# Fitting a nanobody to a chorismate mutase domain

A glutamine flanked by the starting nanobody's aromatic rings marks this helical site on the target, a bacterial chorismate mutase domain-containing protein. All structures and outcomes here are computed, and none is measured in an experiment.

Target sequence: MNNKLKDFRKQIDEIDEQIVNLLAKRMQVVEKVGQYKKENNLPPLDNSRWQKVIESKKGFMKKIWKIIHDEALKVEKQIL

Starting nanobody: EVQLVESGGGLVQPGGSLRLSCAASGRFTYLGYMAWYRQAPGKGRELVAGITFAGRAYYADSVKGRFTISRDNAKNTLYLQMNSLRPEDTAVYYCAASLIFGTSPSGLREEDFDYWGQGTLVTVSS

The predicted pose of the binder on its target:
Amino acid sequence: MNNKLKDFRKQIDEIDEQIVNLLAKRMQVVEKVGQYKKENNLPPLDNSRWQKVIESKKGFMKKIWKIIHDEALKVEKQIL
Amino acid sequence: EVQLVESGGGLVQPGGSLRLSCAASGRFTYLGYMAWYRQAPGKGRELVAGITFAGRAYYADSVKGRFTISRDNAKNTLYLQMNSLRPEDTAVYYCAASLIFGTSPSGLREEDFDYWGQGTLVTVSS
Repeated sequence: MNNKLKDFRKQIDEIDEQIVNLLAKRMQVVEKVGQYKKENNLPPLDNSRWQKVIESKKGFMKKIWKIIHDEALKVEKQIL
Repeated sequence: EVQLVESGGGLVQPGGSLRLSCAASGRFTYLGYMAWYRQAPGKGRELVAGITFAGRAYYADSVKGRFTISRDNAKNTLYLQMNSLRPEDTAVYYCAASLIFGTSPSGLREEDFDYWGQGTLVTVSS
């Protein structure tokens, strides 16, 4: 009982580490997408794709995915 | 392609300190595991310390408590703070990076690193 809070915090820390890794891996794929767009003279923003992605998210996930989108777009613009 | 460039090596007396840096650049700025390896004359290359993207650090027993690995993901730079240096720490120190994202030391095997620097010499002598 007296270590219950430590156990919950450890579980959160482990989950947070996985979230960080998945986001970093996602950004690495965004770098590959950026290189593909550069090689094919494509613009960084695909409005139809973005609308589908954000529409599938609800609640606070919309806020998170807006931030993810903005960071991904910065990465693509740096490559283009 | 990812290029790794080490700096900060040099000559230091036993008990002294050095800070190594490794700047990463190239096609991928989101790198997974990063590590410092070292190779002393006549010996094989050995892991000194490794670090995950999230900042979890792992150390060889011979350097625990004396060395601190860190990374700055915004600058894409890896560091090694070396304190209480000993003559047996004399080696060429190499920066290594992979595209693998994980949480355990199993991702720190030498064969899992795709990118290597040219090395920086650290000499610890009385």

Numbering is sequential along each chain, not by an antibody scheme. Replacements are always in the binder, whose binding loops are CDR1, CDR2 and CDR3. Each candidate is built on the best design so far, and its replacements carry forward only where stated.

## Tyr30Leu/Phe53Met

Binder Tyr30, in CDR1, lies against target Ala24, Met27 and Gln28, with a backbone hydrogen bond to Gln28. Phe53, in CDR2, covers target Val20 and Ala24. Is Tyr30Leu/Phe53Met predicted to raise affinity?

No, predicted affinity falls sharply, and no reliable pose emerges. Flat rings may cover this nonpolar patch better than aliphatic chains, though either replacement could be responsible.

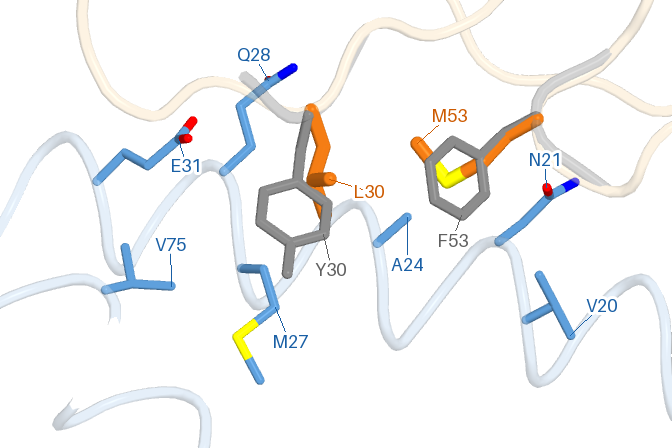
Tyr30Leu/Phe53Met overlaid on the earlier pose near target Val20, Ala24 and Met27, with old side chains gray, new ones orange and target residues blue. Only one of the repeated predictions is pictured each time, with dashes for its possible hydrogen bonds; the text goes by what most predictions agree on, which may be fewer bonds.

## Thr29Tyr/Phe53Met

Thr29, in CDR1, hydrogen-bonds to target Glu31 through backbone and side chain, while binder Phe53 rests on target Val20 and Ala24. What binding outcome is expected from Thr29Tyr/Phe53Met?

Predicted binding is severely impaired, and the nanobody's placement becomes uncertain. Phe53Met recurs here, casting suspicion on the lost ring without isolating it.

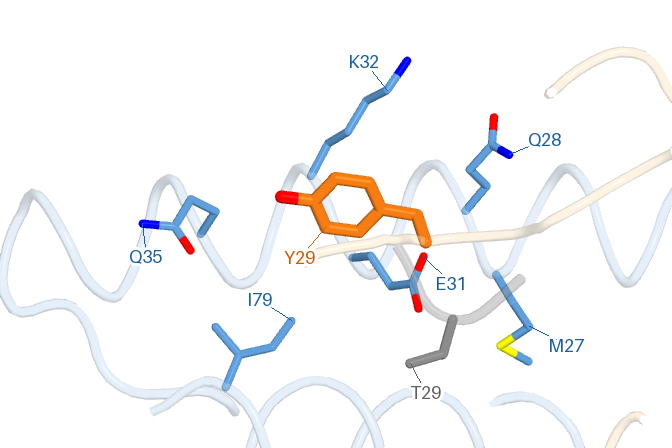
Thr29Tyr overlaid on the earlier pose near target Glu31, Lys32 and Gln35.

## Tyr30Leu/Arg56Tyr

Binder Tyr30 covers the patch around target Met27, and Arg56, in CDR2, forms a salt bridge with target Glu17. Does Tyr30Leu/Arg56Tyr gain or lose predicted affinity?

It loses a great deal, leaving no trustworthy pose. Removing both a broad ring and a charge pair plausibly loosens separate parts of the interface.

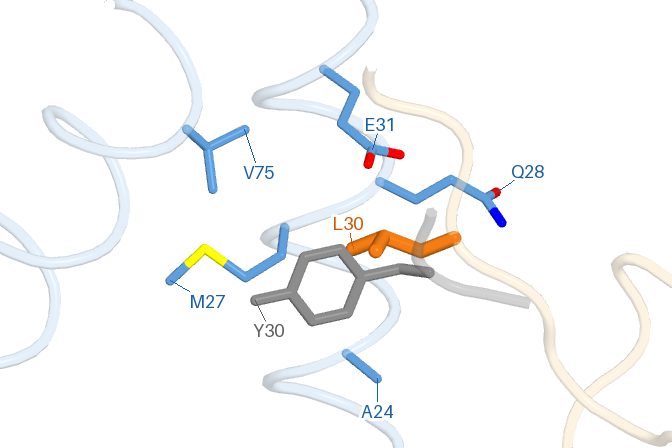
Tyr30Leu overlaid on the earlier pose near target Ala24, Met27 and Gln28.

## Tyr30Lys/Arg56Phe

Again the binder gives up its ring on target Met27 and its salt bridge to target Glu17. Does Tyr30Lys/Arg56Phe improve modelled binding?

No, modelled binding is much worse, and the new contacts cannot be established. Lysine probably suits the nonpolar patch poorly, and phenylalanine offers glutamate no complementary charge.

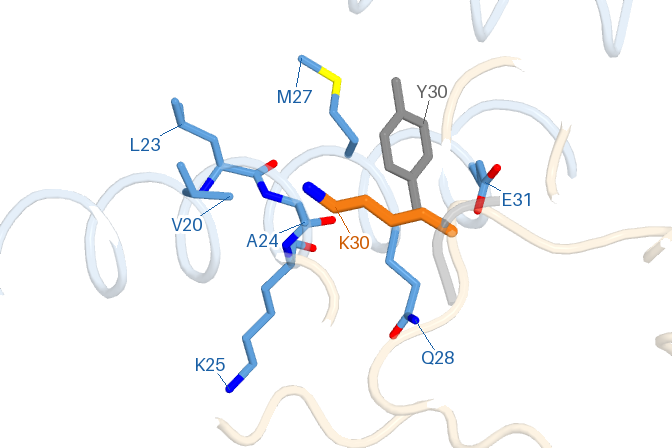
Tyr30Lys overlaid on the earlier pose near target Ala24, Met27 and Gln28.

## Phe53Tyr

Binder Phe53 sits on target Val20 and Ala24, and this replacement adds a hydroxyl to its ring. Is Phe53Tyr predicted to outperform the best design so far?

Yes, it does, and it carries forward. Tyr53 covers the same residues, while binder Tyr30 gains a backbone hydrogen bond to target Glu31. The added hydroxyl has no evident partner, so the benefit may come from a small shift in how the nanobody sits.

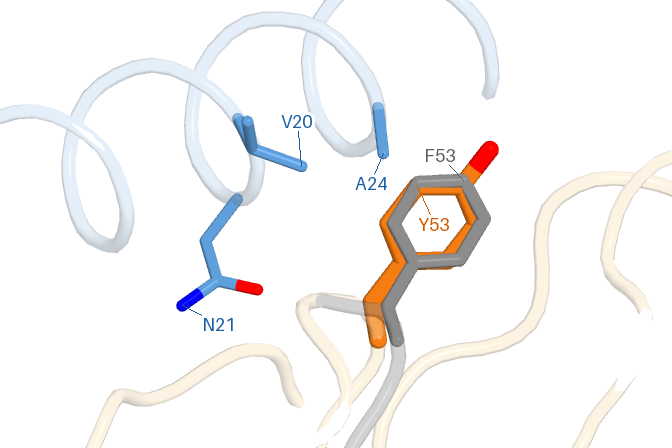
Phe53Tyr beside target Val20, Asn21 and Ala24.

## Ala54Phe

Ala54, in CDR2, nestles against target Glu17 and Val20 and makes a backbone hydrogen bond to Asn21. Is it true or false that Ala54Phe is predicted to bind less well than the best design so far?

True, and by a wide margin, with no dependable pose. A phenyl ring probably cannot fit where the loop approaches the helix so closely.

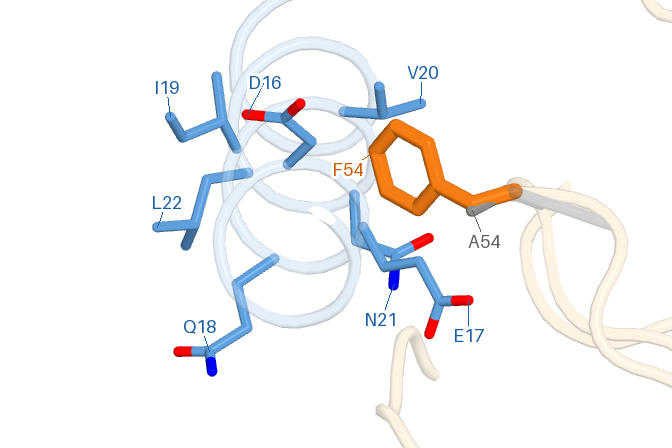
Ala54Phe overlaid on the earlier pose near target Glu17, Val20 and Asn21.

## Thr52Ser/Tyr58Gly

Neither Thr52 nor Tyr58, both in CDR2, touches the target consistently. Does Thr52Ser/Tyr58Gly bring a predicted gain in affinity?

Yes, predicted affinity improves, and both replacements are kept. Ser52 just grazes target Asn21, and Gly58 has no lasting contact. These contacts do not explain the gain, and neither replacement can be credited alone.

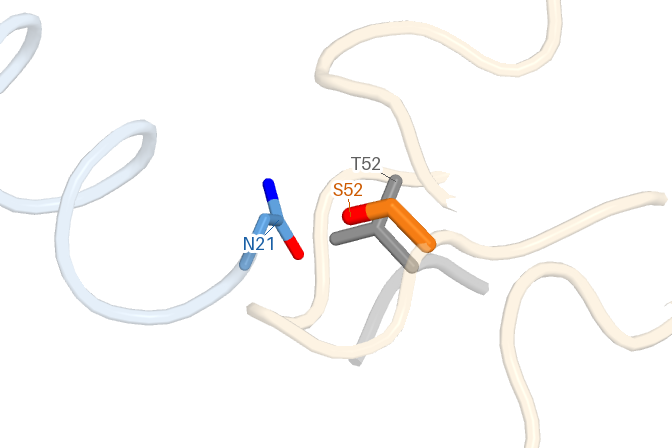
Thr52Ser beside target Asn21.

## Arg27Ser

Arg27, in CDR1, leans on target Gln35 and forms a salt bridge with Glu39. How does modelled binding respond to Arg27Ser?

It is essentially unchanged, so Arg27 stays. Ser27 only brushes target Glu31. The lost salt bridge may be worth little because it lies at the interface's edge, where water competes for charges.

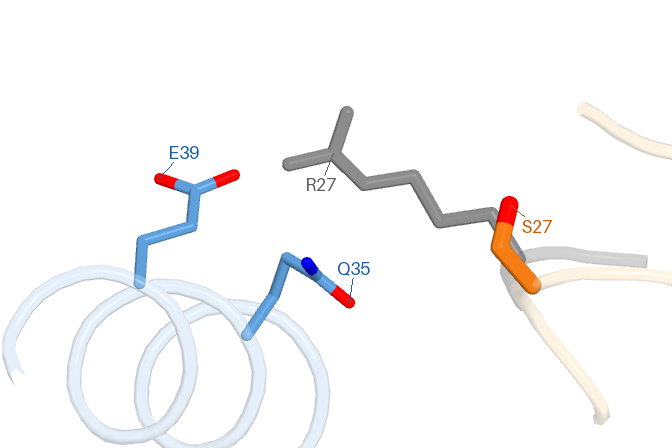
Arg27Ser with target Gln35 and Glu39.

## Gly32Lys/Ser52Gly

Gly32, in CDR1, lightly touches target Gln28, as binder Ser52 does target Asn21. Is Gly32Lys/Ser52Gly expected to gain or lose affinity?

It loses predicted affinity heavily, and no clear pose remains. Such faint contacts explain little, but lysine might crowd CDR1, or the new glycine might loosen CDR2.

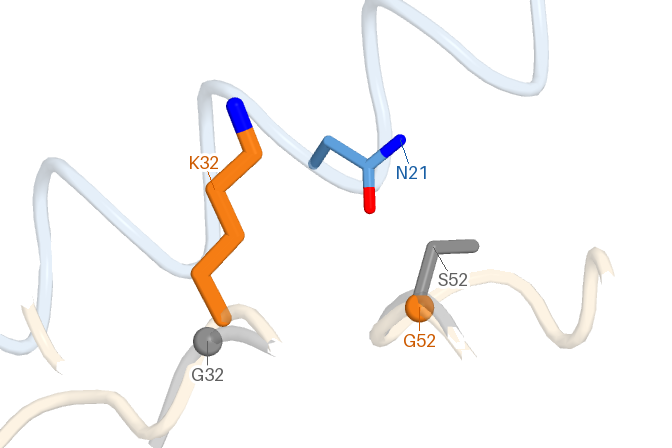
Gly32Lys/Ser52Gly overlaid on the earlier pose near target Asn21.

## Arg56Thr/Gly102Asp

Binder Arg56 pairs with target Glu17, and Gly102, in CDR3, makes a backbone hydrogen bond to target Asn21. Does Arg56Thr/Gly102Asp improve predicted binding?

No, it makes predicted binding worse. Thr56 hydrogen-bonds to target Glu17, while Asp102 forms a salt bridge with target Lys25 in place of the bond to Asn21. The new interactions apparently do not repay those surrendered.

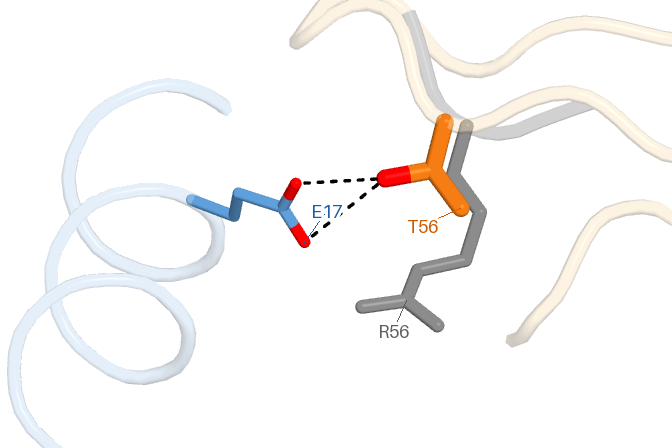
Arg56Thr beside target Glu17.

## Phe28Arg/Leu31Thr

In CDR1, Phe28 lies across target Gln28, Glu31 and Lys32, while Leu31 skims target Gln28. Does Phe28Arg/Leu31Thr outperform the best design so far in computed binding?

No, it underperforms badly and cannot be placed reliably. Phenylalanine probably suits the carbon stems of those polar side chains, whereas arginine would bring positive charge near target Lys32. Losing the binder's leucine could also disturb the loop.

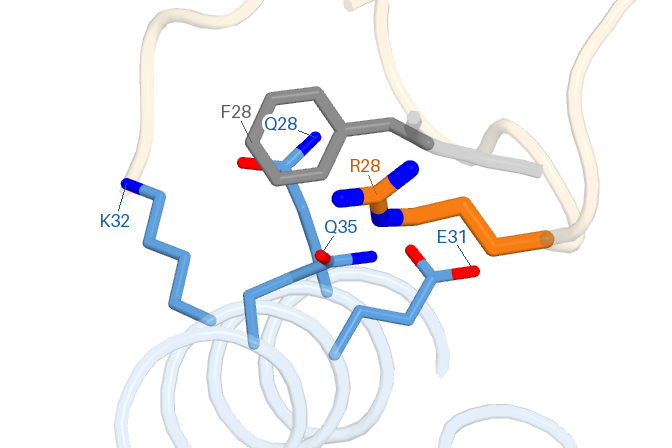
Phe28Arg overlaid on the earlier pose near target Gln28, Glu31 and Lys32.

## Thr29Gln/Thr103Asn

Binder Thr29 hydrogen-bonds to target Glu31, while Thr103, in CDR3, now only grazes target Glu17, Gln18 and Asn21. Is it true or false that Thr29Gln/Thr103Asn weakens predicted binding?

False; it is predicted to bind better, and both replacements carry forward. Asn103 settles against target Gln18 and hydrogen-bonds to Asn21. Gln29 retains only the backbone bond to target Glu31, and binder Arg27 stops resting on target Gln35. Asparagine's amide, able to donate and accept hydrogen bonds, is a plausible source of the gain, though it is not tested alone.

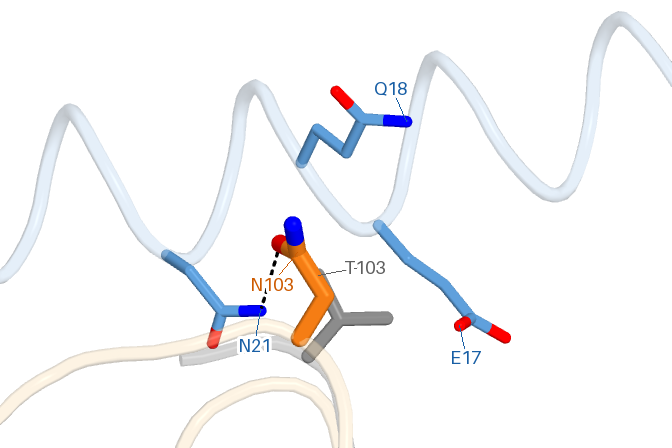
Thr103Asn beside target Glu17, Gln18 and Asn21.

## Gln29Tyr

Binder Gln29 meets target Glu31 through a backbone hydrogen bond. Is Gln29Tyr predicted to raise affinity?

No, predicted affinity is about the same, and Gln29 stays. Tyr29 keeps that bond, which presumably depends little on the side chain. This tolerance points toward Phe53Met as the trouble in Thr29Tyr/Phe53Met, although the surrounding design has since changed.

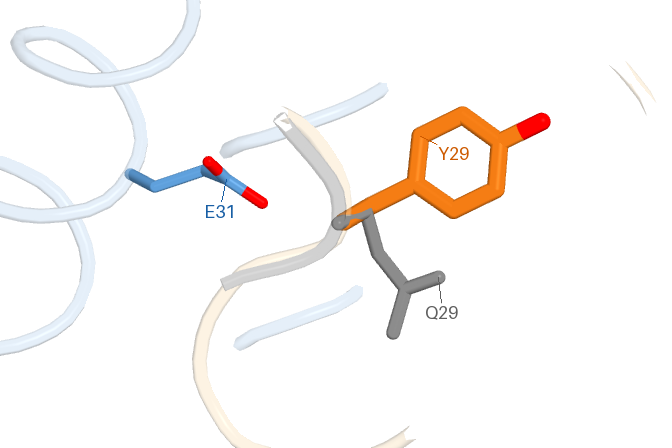
Gln29Tyr beside target Glu31.

## Gln29Arg/Gly32Asp

Binder Gln29 has its backbone bond to target Glu31, and binder Gly32 just reaches target Gln28. What binding outcome is expected from Gln29Arg/Gly32Asp?

Predicted binding is greatly impaired. Arg29 preserves the bond, but Asp32 finds no steady partner. Binder Phe28 leaves target Gln28, and in CDR3, Gly102 loses its bond to target Asn21 and Asn103 its packing against target Gln18.

Binder Arg27 regains target Gln35, and binder Leu99 adds a backbone bond to target Gln28, evidently without compensating. Both candidates that replace Gly32 fare badly, suggesting that the loop needs glycine's small size or flexibility, though each carries another replacement.

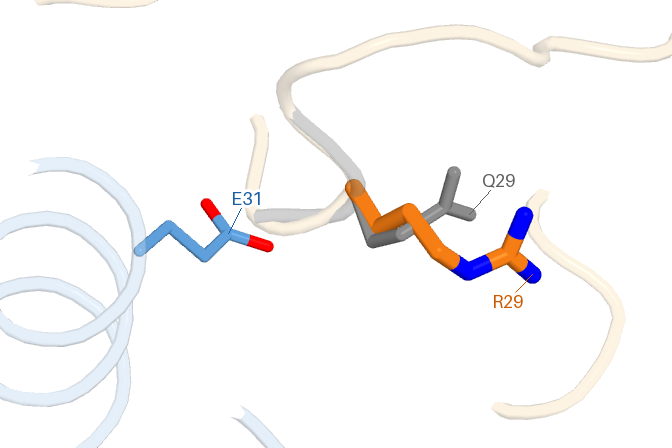
Gln29Arg beside target Glu31.

## Leu99Arg/Asn103Val

In CDR3, Leu99 brushes target Gln28, while Asn103 rests on target Gln18 and hydrogen-bonds to Asn21. Does Leu99Arg/Asn103Val gain or lose modelled affinity?

It loses by a large margin. Arg99 still only brushes target Gln28, and Val103, whose side chain cannot hydrogen-bond, merely skims target Glu17, Gln18 and Asn21. Binder Phe28 slides from target Gln28 and Lys32 to Gln35 and Ile79, and binder Arg27 approaches the likewise positive target Lys38. Together, these CDR3 replacements seem to displace CDR1 as well.

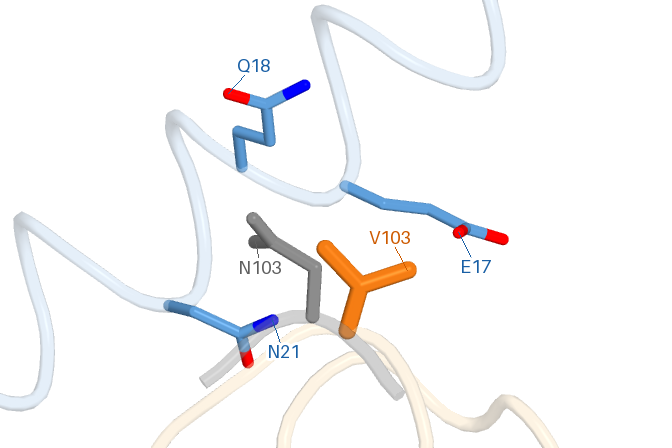
Asn103Val beside target Glu17, Gln18 and Asn21.

## Leu99Gly/Phe101Arg

Binder Leu99 has slight contact with target Gln28, while Phe101, also in CDR3, covers target Ala24, Lys25 and Gln28. Does Leu99Gly/Phe101Arg improve computed binding?

No, computed binding is far worse, with no settled pose. Arginine would put a positive charge beside target Lys25 where a nonpolar ring sat, and glycine may slacken the loop.

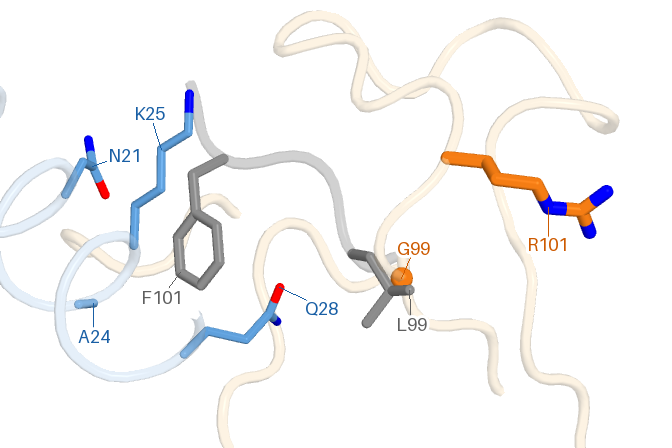
Leu99Gly/Phe101Arg overlaid on the earlier pose near target Ala24, Lys25 and Gln28.

## Tyr30Phe/Phe101Met

Binder Tyr30 spans target Ala24, Met27, Gln28 and Glu31, with backbone bonds to Gln28 and Glu31. Binder Phe101 lies on target Ala24, Lys25 and Gln28. Is Tyr30Phe/Phe101Met predicted to outperform the best design so far?

No, it falls far short, and its placement is unresolved. Hydrophobic character alone seems insufficient: the tyrosine hydroxyl, the ring at binder position 101, or both may matter.

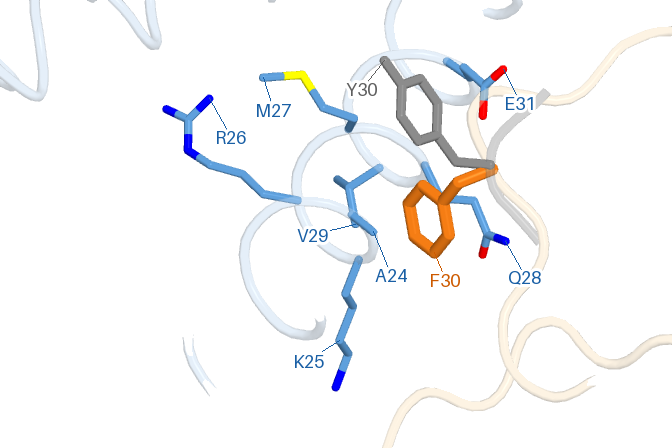
Tyr30Phe overlaid on the earlier pose near target Ala24, Met27, Gln28 and Glu31.

## Tyr30Val/Tyr53Leu

Binder Tyr30 covers the target helix from Ala24 to Glu31, and binder Tyr53 covers target Val20 and Ala24. Is it true or false that Tyr30Val/Tyr53Leu is predicted to bind less well than the best design so far?

True, far less well, and without a reliable pose. Smaller, branched side chains probably cannot reproduce the rings' broad coverage.

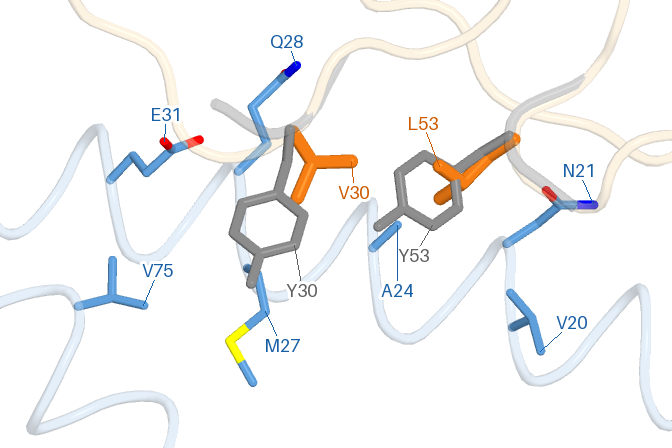
Tyr30Val/Tyr53Leu overlaid on the earlier pose near target Val20, Ala24 and Met27.

## The resulting design and what the target favors

The best design overall carries Thr29Gln/Thr52Ser/Phe53Tyr/Tyr58Gly/Thr103Asn. It is predicted to bind far better than the start, with a confidently modelled interface.

Final nanobody: EVQLVESGGGLVQPGGSLRLSCAASGRFQYLGYMAWYRQAPGKGRELVAGISYAGRAGYADSVKGRFTISRDNAKNTLYLQMNSLRPEDTAVYYCAASLIFGNSPSGLREEDFDYWGQGTLVTVSS

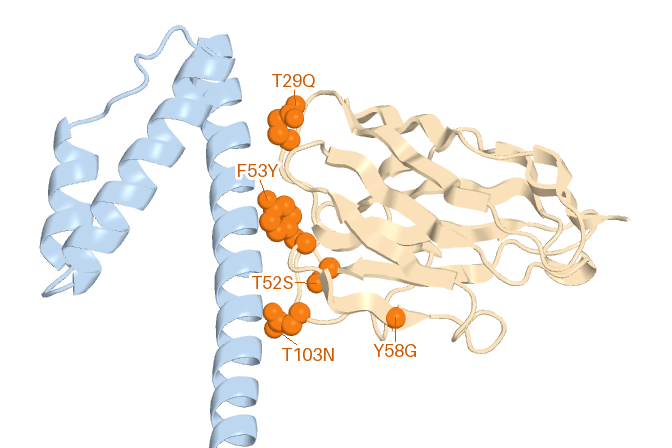
The whole final complex, with the target pale blue, the binder pale orange and side chains that differ from the start as orange spheres.

The predictions favor aromatic rings along the target helix from Val20 to Lys32, supplied by binder Phe28, Tyr30, Tyr53 and Phe101. Beside them, they favor a close, polar fit: small Ala54 and Gly102 making backbone bonds to target Asn21, Asn103 offering its amide to target Gln18 and Asn21, and positive Arg56 facing target Glu17. Binder position 29 accepts glutamine or tyrosine, position 27 accepts arginine or serine, and Ser52 with Gly58 helps for unclear reasons.

The predictions argue against bulk at binder position 54. From paired replacements, where blame is less certain, they also discourage exchanging the interface rings for aliphatic or charged side chains, putting a charge in place of binder Gly32, and giving up the salt bridge to target Glu17 or the hydrogen bonds to target Asn21.